The binding site on this PqqD family protein from Bacillota poses a mixed chemical problem. It has two largely hydrophobic helical surfaces with a strand between them, and charged residues line their edges. A binder must cover the nonpolar parts without leaving nearby polar groups short of partners.

Target sequence: MEKQAQDTKHNFALYVPEIKQENWEEKDGKVIIHIKVTDPVKKFLAWMVKRTPETKLELDERCSTVWKYIDGKRTVYDIAKLMAETYKENVDGELYRLVTYLKYISKRGWIRFKEYDKEVEI

Starting minibinder, 70 residues: SPEEEEDKAEERRLKRLTFGKAFERRRIAARGGGSPEAKRRMRELDREMARLVDRLLQGDPAMHANRVYQ

In silico complex, binder last:
Amino acid sequence: MEKQAQDTKHNFALYVPEIKQENWEEKDGKVIIHIKVTDPVKKFLAWMVKRTPETKLELDERCSTVWKYIDGKRTVYDIAKLMAETYKENVDGELYRLVTYLKYISKRGWIRFKEYDKEVEI
Amino acid sequence: SPEEEEDKAEERRLKRLTFGKAFERRRIAARGGGSPEAKRRMRELDREMARLVDRLLQGDPAMHANRVYQ
């Protein structure tokens, strides 16, 4: 399938993402996501050294900016336009990178799409 | 994927190292770890275990997400 296929691109760009992983914070302009550790071995080792068994995932500047633009109202295309404006880049190129990222974090279960009841699939 | 397999291998390595240090600490304590040298070694092991667990709890998925965007 060609990357420039209009029908496939149009469908995803019109989706509206919303945050599903609500345990996150902003620190120094970057988003930090807090993931509960479920691995029993990691939980035991953390207990042994008196650490909370959680993973703190720090997103870089661009990923954090996208995350903060996800408000449950903007489409993927709206976010791509904002990213292109923020970084003075081409919208089509930004859309490609954005789609790849959003698919990844959707697969991780960190976001969902309001007009598509499944967390994954694009 | 090769990257996911590298991440899992690193996790196994960190777990193995941490358990190894915990086992060494227990052996020192069992042999009467009251000497100054034994107490110093046990404190070193505690610090090393904490460092290894901190690395084990770091988020590889965030690193992958950052790479995927660029």

Binder helices 1 and 2 lie against the target surface from Val41 to Val49, while helix 3 reaches the other, around target Tyr101 and Tyr104. Every structure and outcome here reflects a computed picture of the interface, and none comes from an experiment. Each variant is compared with the parent sequence, meaning the best design so far.

## Variant 1: A62G

The swap A62G removes a helix 3 methyl group that rests on target Leu57. Predicted affinity is essentially unchanged, so alanine stays. Glycine finds no lasting contact, which suggests that this small one contributes little.

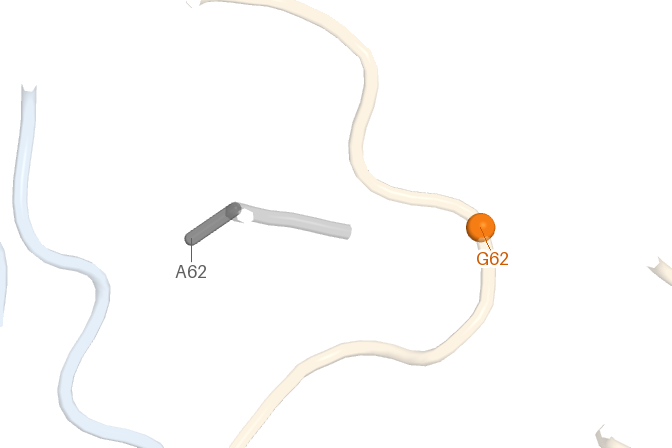
A62G with the old binder overlaid on the new pose and no target residue near enough to draw; close-ups show old side chains in gray, new ones in orange and target residues in blue. Each close-up shows one of several predicted models, with close polar atoms joined by dashes; a bond that most other predictions lack is treated as absent in the text.

## Variant 2: T18I

In helix 1, T18I replaces a threonine lying against target Leu45. The calculation is indifferent, and the swap is dropped. Isoleucine touches the same leucine, so its extra hydrophobicity apparently finds little more to cover.

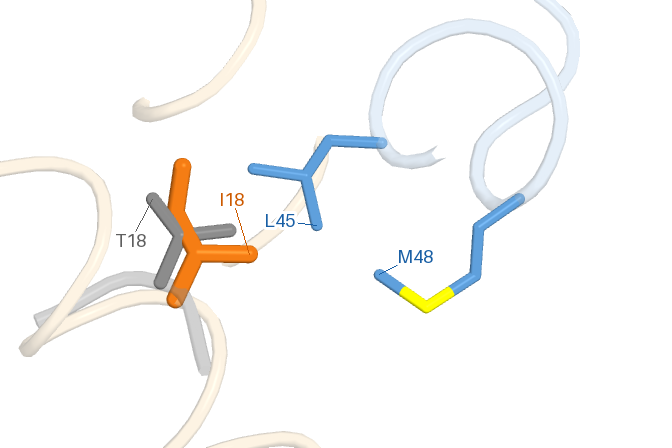
T18I beside target Leu45 and Met48.

## Variant 3: G59V

G59V adds a side chain in the loop between binder helices 2 and 3, where glycine only grazes target Thr55 and Leu57. The swap is predicted to stabilize the complex and joins the parent sequence.

The Val59 backbone hydrogen-bonds to target Lys42, as does that of binder Leu56, while binder Pro61 leaves target Leu57, Arg108 and Trp110. Valine is less flexible than glycine and may settle the loop into a different shape.

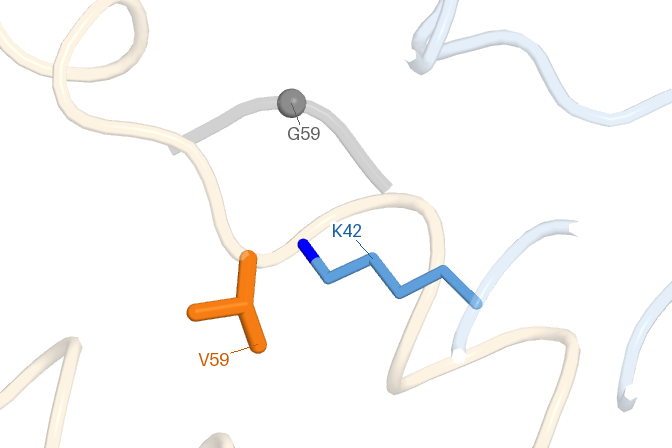
G59V and target Lys42, with the old binder overlaid on the new pose.

## Variant 4: K15R

Binder Lys15, in helix 1, forms a salt bridge with target Asp39 and touches Val41. With K15R, the predicted effect is neutral, and lysine remains. Arginine keeps the Val41 contact, but the salt bridge and the bond from binder Leu56 to target Lys42 disappear. The contacts do not explain why these losses are tolerated.

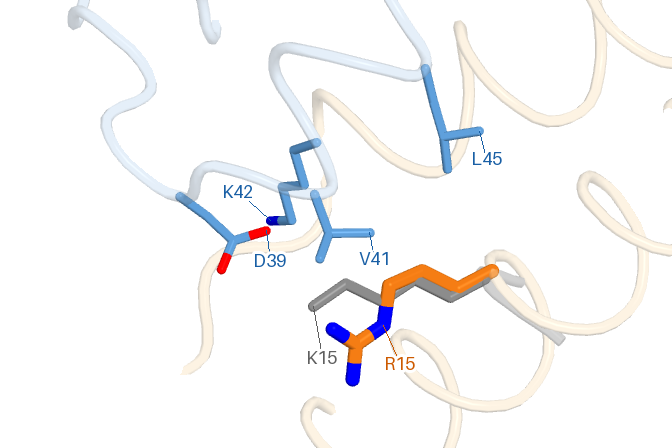
K15R among target Asp39, Val41, Lys42 and Leu45.

## Variant 5: Q58P

At the end of helix 2, Q58P replaces a glutamine that hydrogen-bonds to the backbone of target Lys56. Predicted affinity decreases, so glutamine stays. Proline cannot donate a hydrogen bond and merely brushes target Thr55. Binder Asp54, Leu56 and Leu57 also lose contacts, perhaps because the ring distorts the helix end.

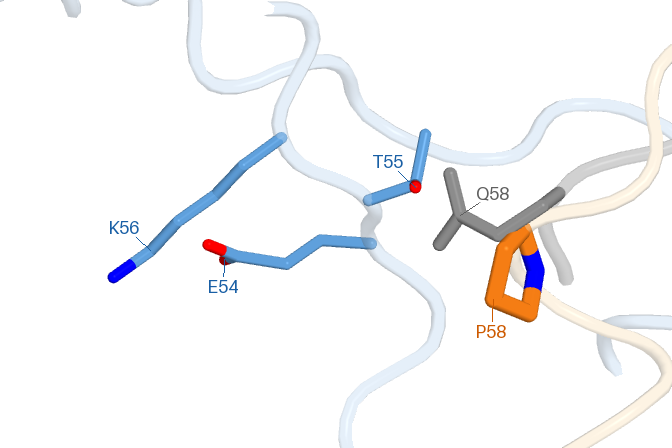
Q58P near target Glu54, Thr55 and Lys56.

## Variant 6: V53I and Q58Y

V53I enlarges a helix 2 valine nestled against target Leu45, Ala46 and Val49, while Q58Y replaces the glutamine bonded to target Lys56. The pair is disfavored by the calculation and set aside.

Ile53 loses Ala46, Tyr58 hardly reaches Lys56, and binder Ala22 parts from target Met48. Crowding or the missing hydrogen bond could be responsible, but the two swaps cannot be separated.

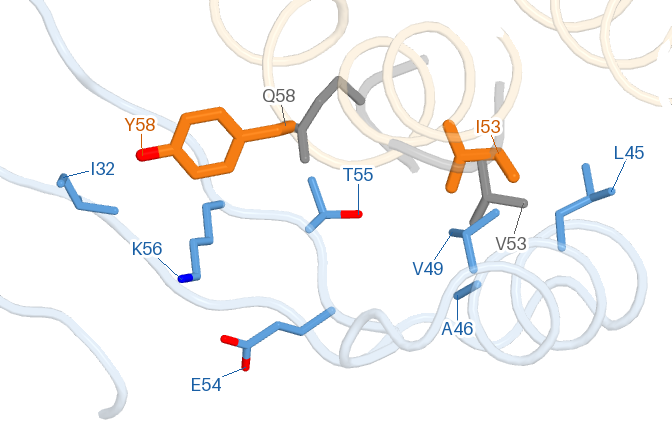
V53I and Q58Y with target Leu45, Ala46, Val49, Lys56 and their neighbors.

## Variant 7: N66R

N66R changes a helix 3 asparagine that touches target Leu59 and hydrogen-bonds to the backbone of Glu58 and Asp60. Predicted affinity holds steady, leaving the parent sequence as it is. Arginine leans on target Leu57 and makes a backbone-to-backbone bond with target Asp60. These contacts may offset losses that include the salt bridge from the binder's own Asp60 to target Arg108.

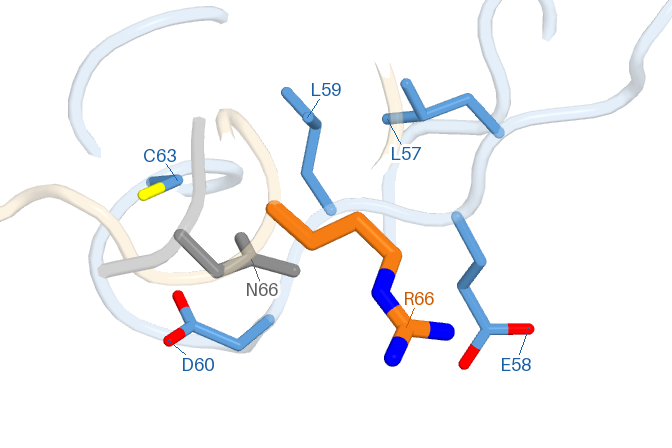
N66R alongside target Leu57 through Asp60 and Cys63.

## Variant 8: M63R

M63R puts a charge in helix 3, where methionine sits against target Leu57. This swap is expected to enhance affinity and is carried forward.

Arginine scarcely meets Leu57. Binder Val68 gains contact with target Tyr101, while helix 2 loses some contacts. Arginine may suit a mostly exposed position, but the contacts offer no clear explanation.

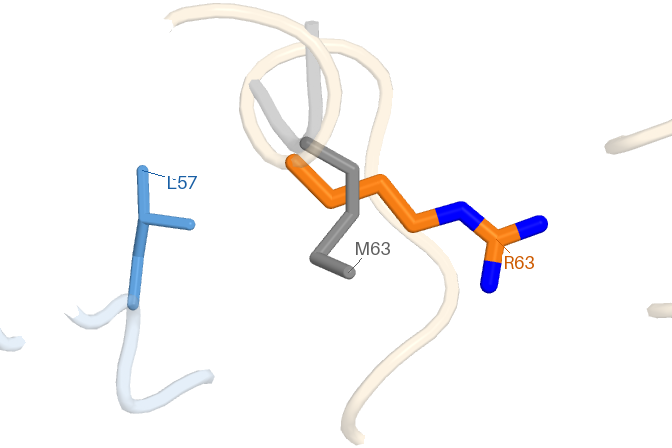
M63R next to target Leu57.

## Variant 9: F19L and Y69L

F19L and Y69L turn two aromatic residues into leucines. Phe19, in helix 1, covers target Val41, Phe44 and Leu45. Tyr69, in helix 3, occupies a target pocket lined by Arg62, Cys63, Val66, Met83, Arg97, Leu98 and Tyr101, and hydrogen-bonds to Glu94. The predicted effect is negative, and neither swap is kept.

Leu19 retains only Leu45, and Leu69 only Cys63, Arg97 and Tyr101. Reduced packing at either site could account for the result.

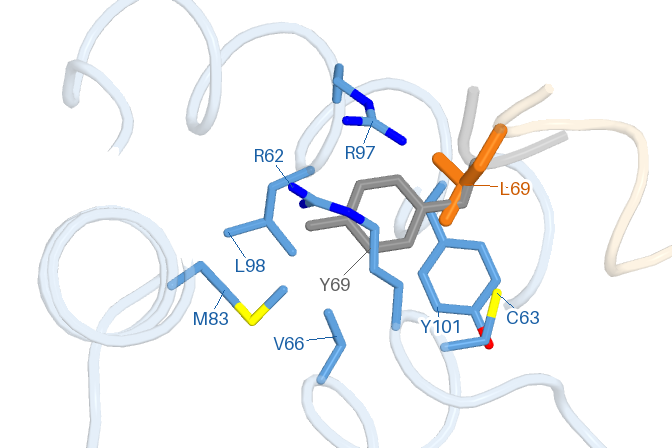
Y69L amid target residues including Cys63, Val66, Arg97 and Tyr101.

## Variant 10: Q58Y and Y69W

Q58Y replaces a glutamine that now only skims target Thr55 and Lys56, and Y69W enlarges the tyrosine in the pocket. Together they are predicted to destabilize the complex, so the parent sequence stands.

Tyr58 remains peripheral. Trp69 keeps much of the pocket but loses target Cys63 and Glu94. Its broad ring may fit poorly, although Q58Y could also contribute.

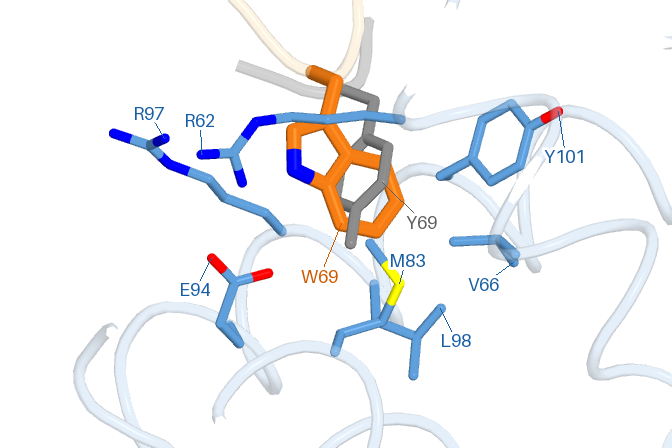
Y69W with target residues including Met83, Glu94, Leu98 and Tyr101.

## Variant 11: V59D

V59D places a carboxylate at the loop position whose backbone bonds to target Lys42. The swap is expected to reduce affinity, and valine is retained.

The backbone bond survives, but no salt bridge to Lys42 appears, and binder Val68 loses target Tyr101. Valine's advantage over both glycine and aspartate may therefore lie in its branched, nonpolar shape.

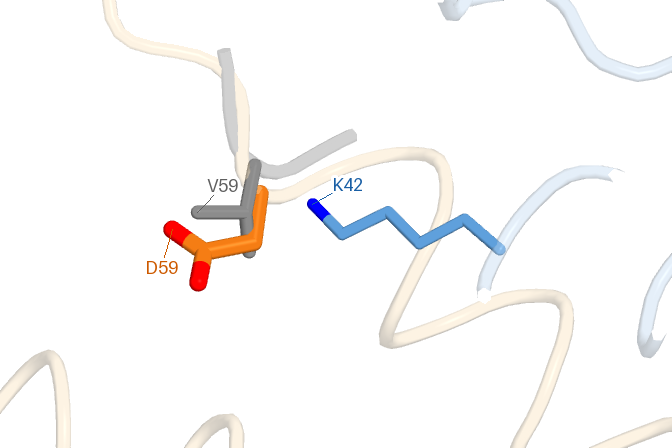
V59D beside target Lys42.

## Variant 12: V68L and Y69M

In helix 3, V68L lengthens a valine touching target Thr100, Tyr101 and Tyr104, and Y69M replaces the pocket tyrosine bonded to target Glu94. Predicted affinity increases, and both swaps enter the parent sequence.

Leu68 keeps valine's partners. Met69 touches target Cys63, Val66, Arg97, Leu98 and Tyr101, giving up Arg62, Met83 and Glu94. Backbone hydrogen bonds form from binder Ala62 to target Tyr104 and from binder Leu56 to target Lys42, and binder Asn66 reaches Cys63. The pair may let helix 3 seat more comfortably.

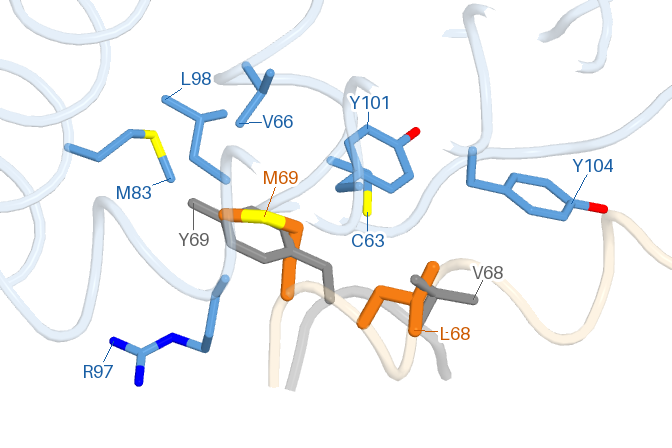
V68L and Y69M against target residues including Cys63, Val66, Tyr101 and Tyr104.

## Variant 13: L68A

L68A trims the leucine lying across target Thr100, Tyr101 and Tyr104. It is strongly disfavored by the calculation, so leucine stays. Alanine touches both tyrosines but misses Thr100, and the new contacts of binder Ala62 and Asn66 vanish. Nonpolar bulk here probably both buries surface and positions the helix.

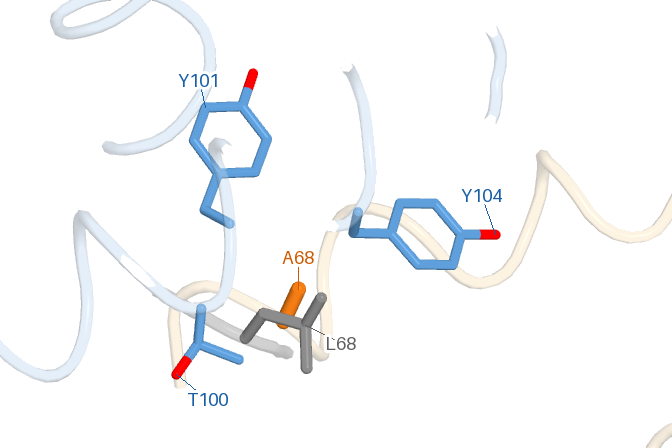
L68A facing target Thr100, Tyr101 and Tyr104.

## Variant 14: M69Y

With Leu68 in place, M69Y returns tyrosine to the pocket where methionine touches target Cys63, Val66 and their neighbors. Predicted affinity decreases sharply, and methionine is kept.

Tyrosine regains the bond to target Glu94, yet binder Leu68 loses target Thr100, and binder Ala62 and Asn66 lose their new contacts. The rigid ring may displace the helix. At least beside Leu68, the calculation prefers methionine even though tyrosine touches more of the pocket.

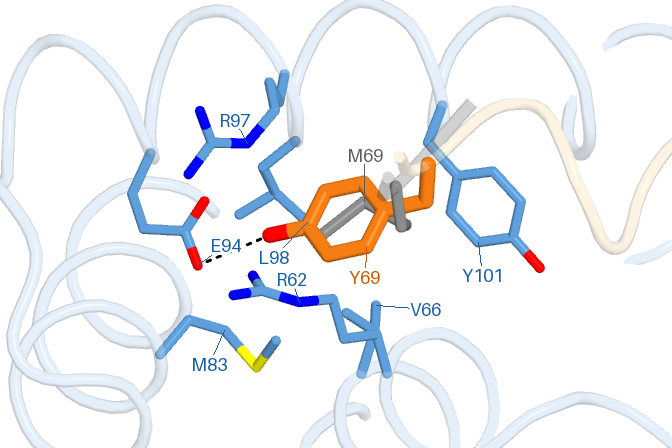
M69Y among target residues including Arg62, Met83, Glu94 and Tyr101.

## Variant 15: D60E

D60E lengthens the binder loop aspartate that forms a salt bridge with target Arg108. The predicted effect is negative, so aspartate remains.

Glutamate keeps the bridge and adds contacts with target Ile35 and Thr55. However, binder Leu57, Ala62 and Asn66 lose interactions with target Ala46, Tyr104 and Cys63, respectively. Accommodating the extra methylene may shift the flanking helices.

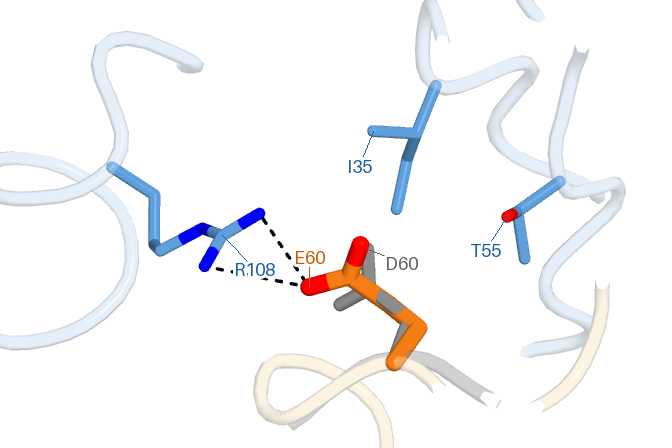
D60E with target Ile35, Thr55 and Arg108.

## Variant 16: A50W

A50W puts a large ring in helix 2, where alanine has only glancing contact with target Val49 and Arg51. The swap is predicted to destabilize the complex greatly and is not adopted.

Tryptophan lies against both residues, and binder Asp54 and Leu57 gain packing against Arg51. Meanwhile, the same interactions with target Ala46, Tyr104 and Cys63 are lost as with D60E. The added bulk may tilt the binder.

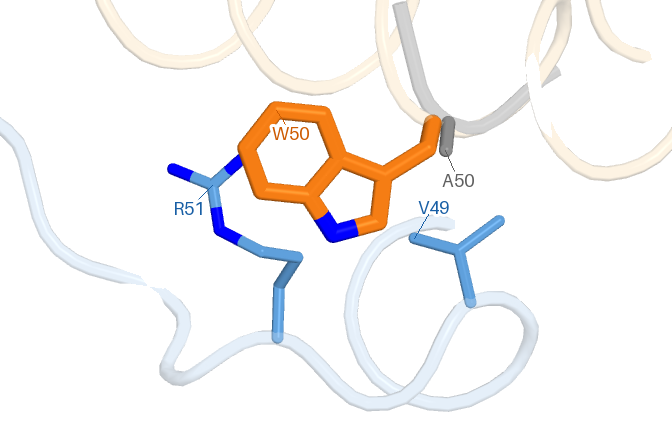
A50W beside target Val49 and Arg51.

## The resulting design

The best design is variant 12, which carries G59V, M63R, V68L and Y69M. It is strongly favored by the calculation over the starting design, and its interface is predicted with confidence.

Final sequence: SPEEEEDKAEERRLKRLTFGKAFERRRIAARGGGSPEAKRRMRELDREMARLVDRLLQVDPARHANRLMQ

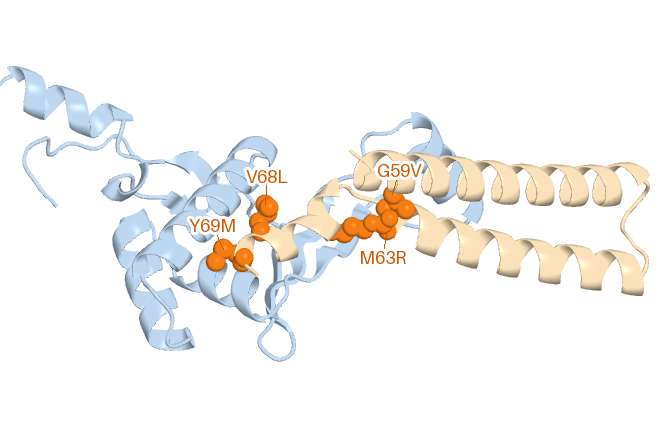
The whole final complex, with the target in pale blue, the binder in pale orange and side chains that differ from the start as orange spheres.

At the surface around target Tyr101, the predictions favor a substantial aliphatic side chain at binder position 68 and a flexible, nonpolar methionine at 69. In the binder loop, they favor valine at 59, with its backbone bonded to target Lys42, and a short acidic residue at 60, paired with target Arg108. They also prefer arginine to methionine at binder position 63, for unclear reasons.

On the other surface, the modelled interface uses binder Phe19, Ala22, Val53 and Leu57 for hydrophobic cover. Binder Glu11, Lys15 and Asp54 border it, pairing with target Lys42, Asp39 and Arg51, respectively, though no variant shows these bridges to be essential.

The predictions argue against proline at binder position 58, aspartate at 59, glutamate at 60 and, most strongly, tryptophan at 50, alanine at 68 or tyrosine at 69 beside Leu68. Several of these add contacts locally while costing others elsewhere, so the predictions appear to favor side chains that let both surfaces stay well seated.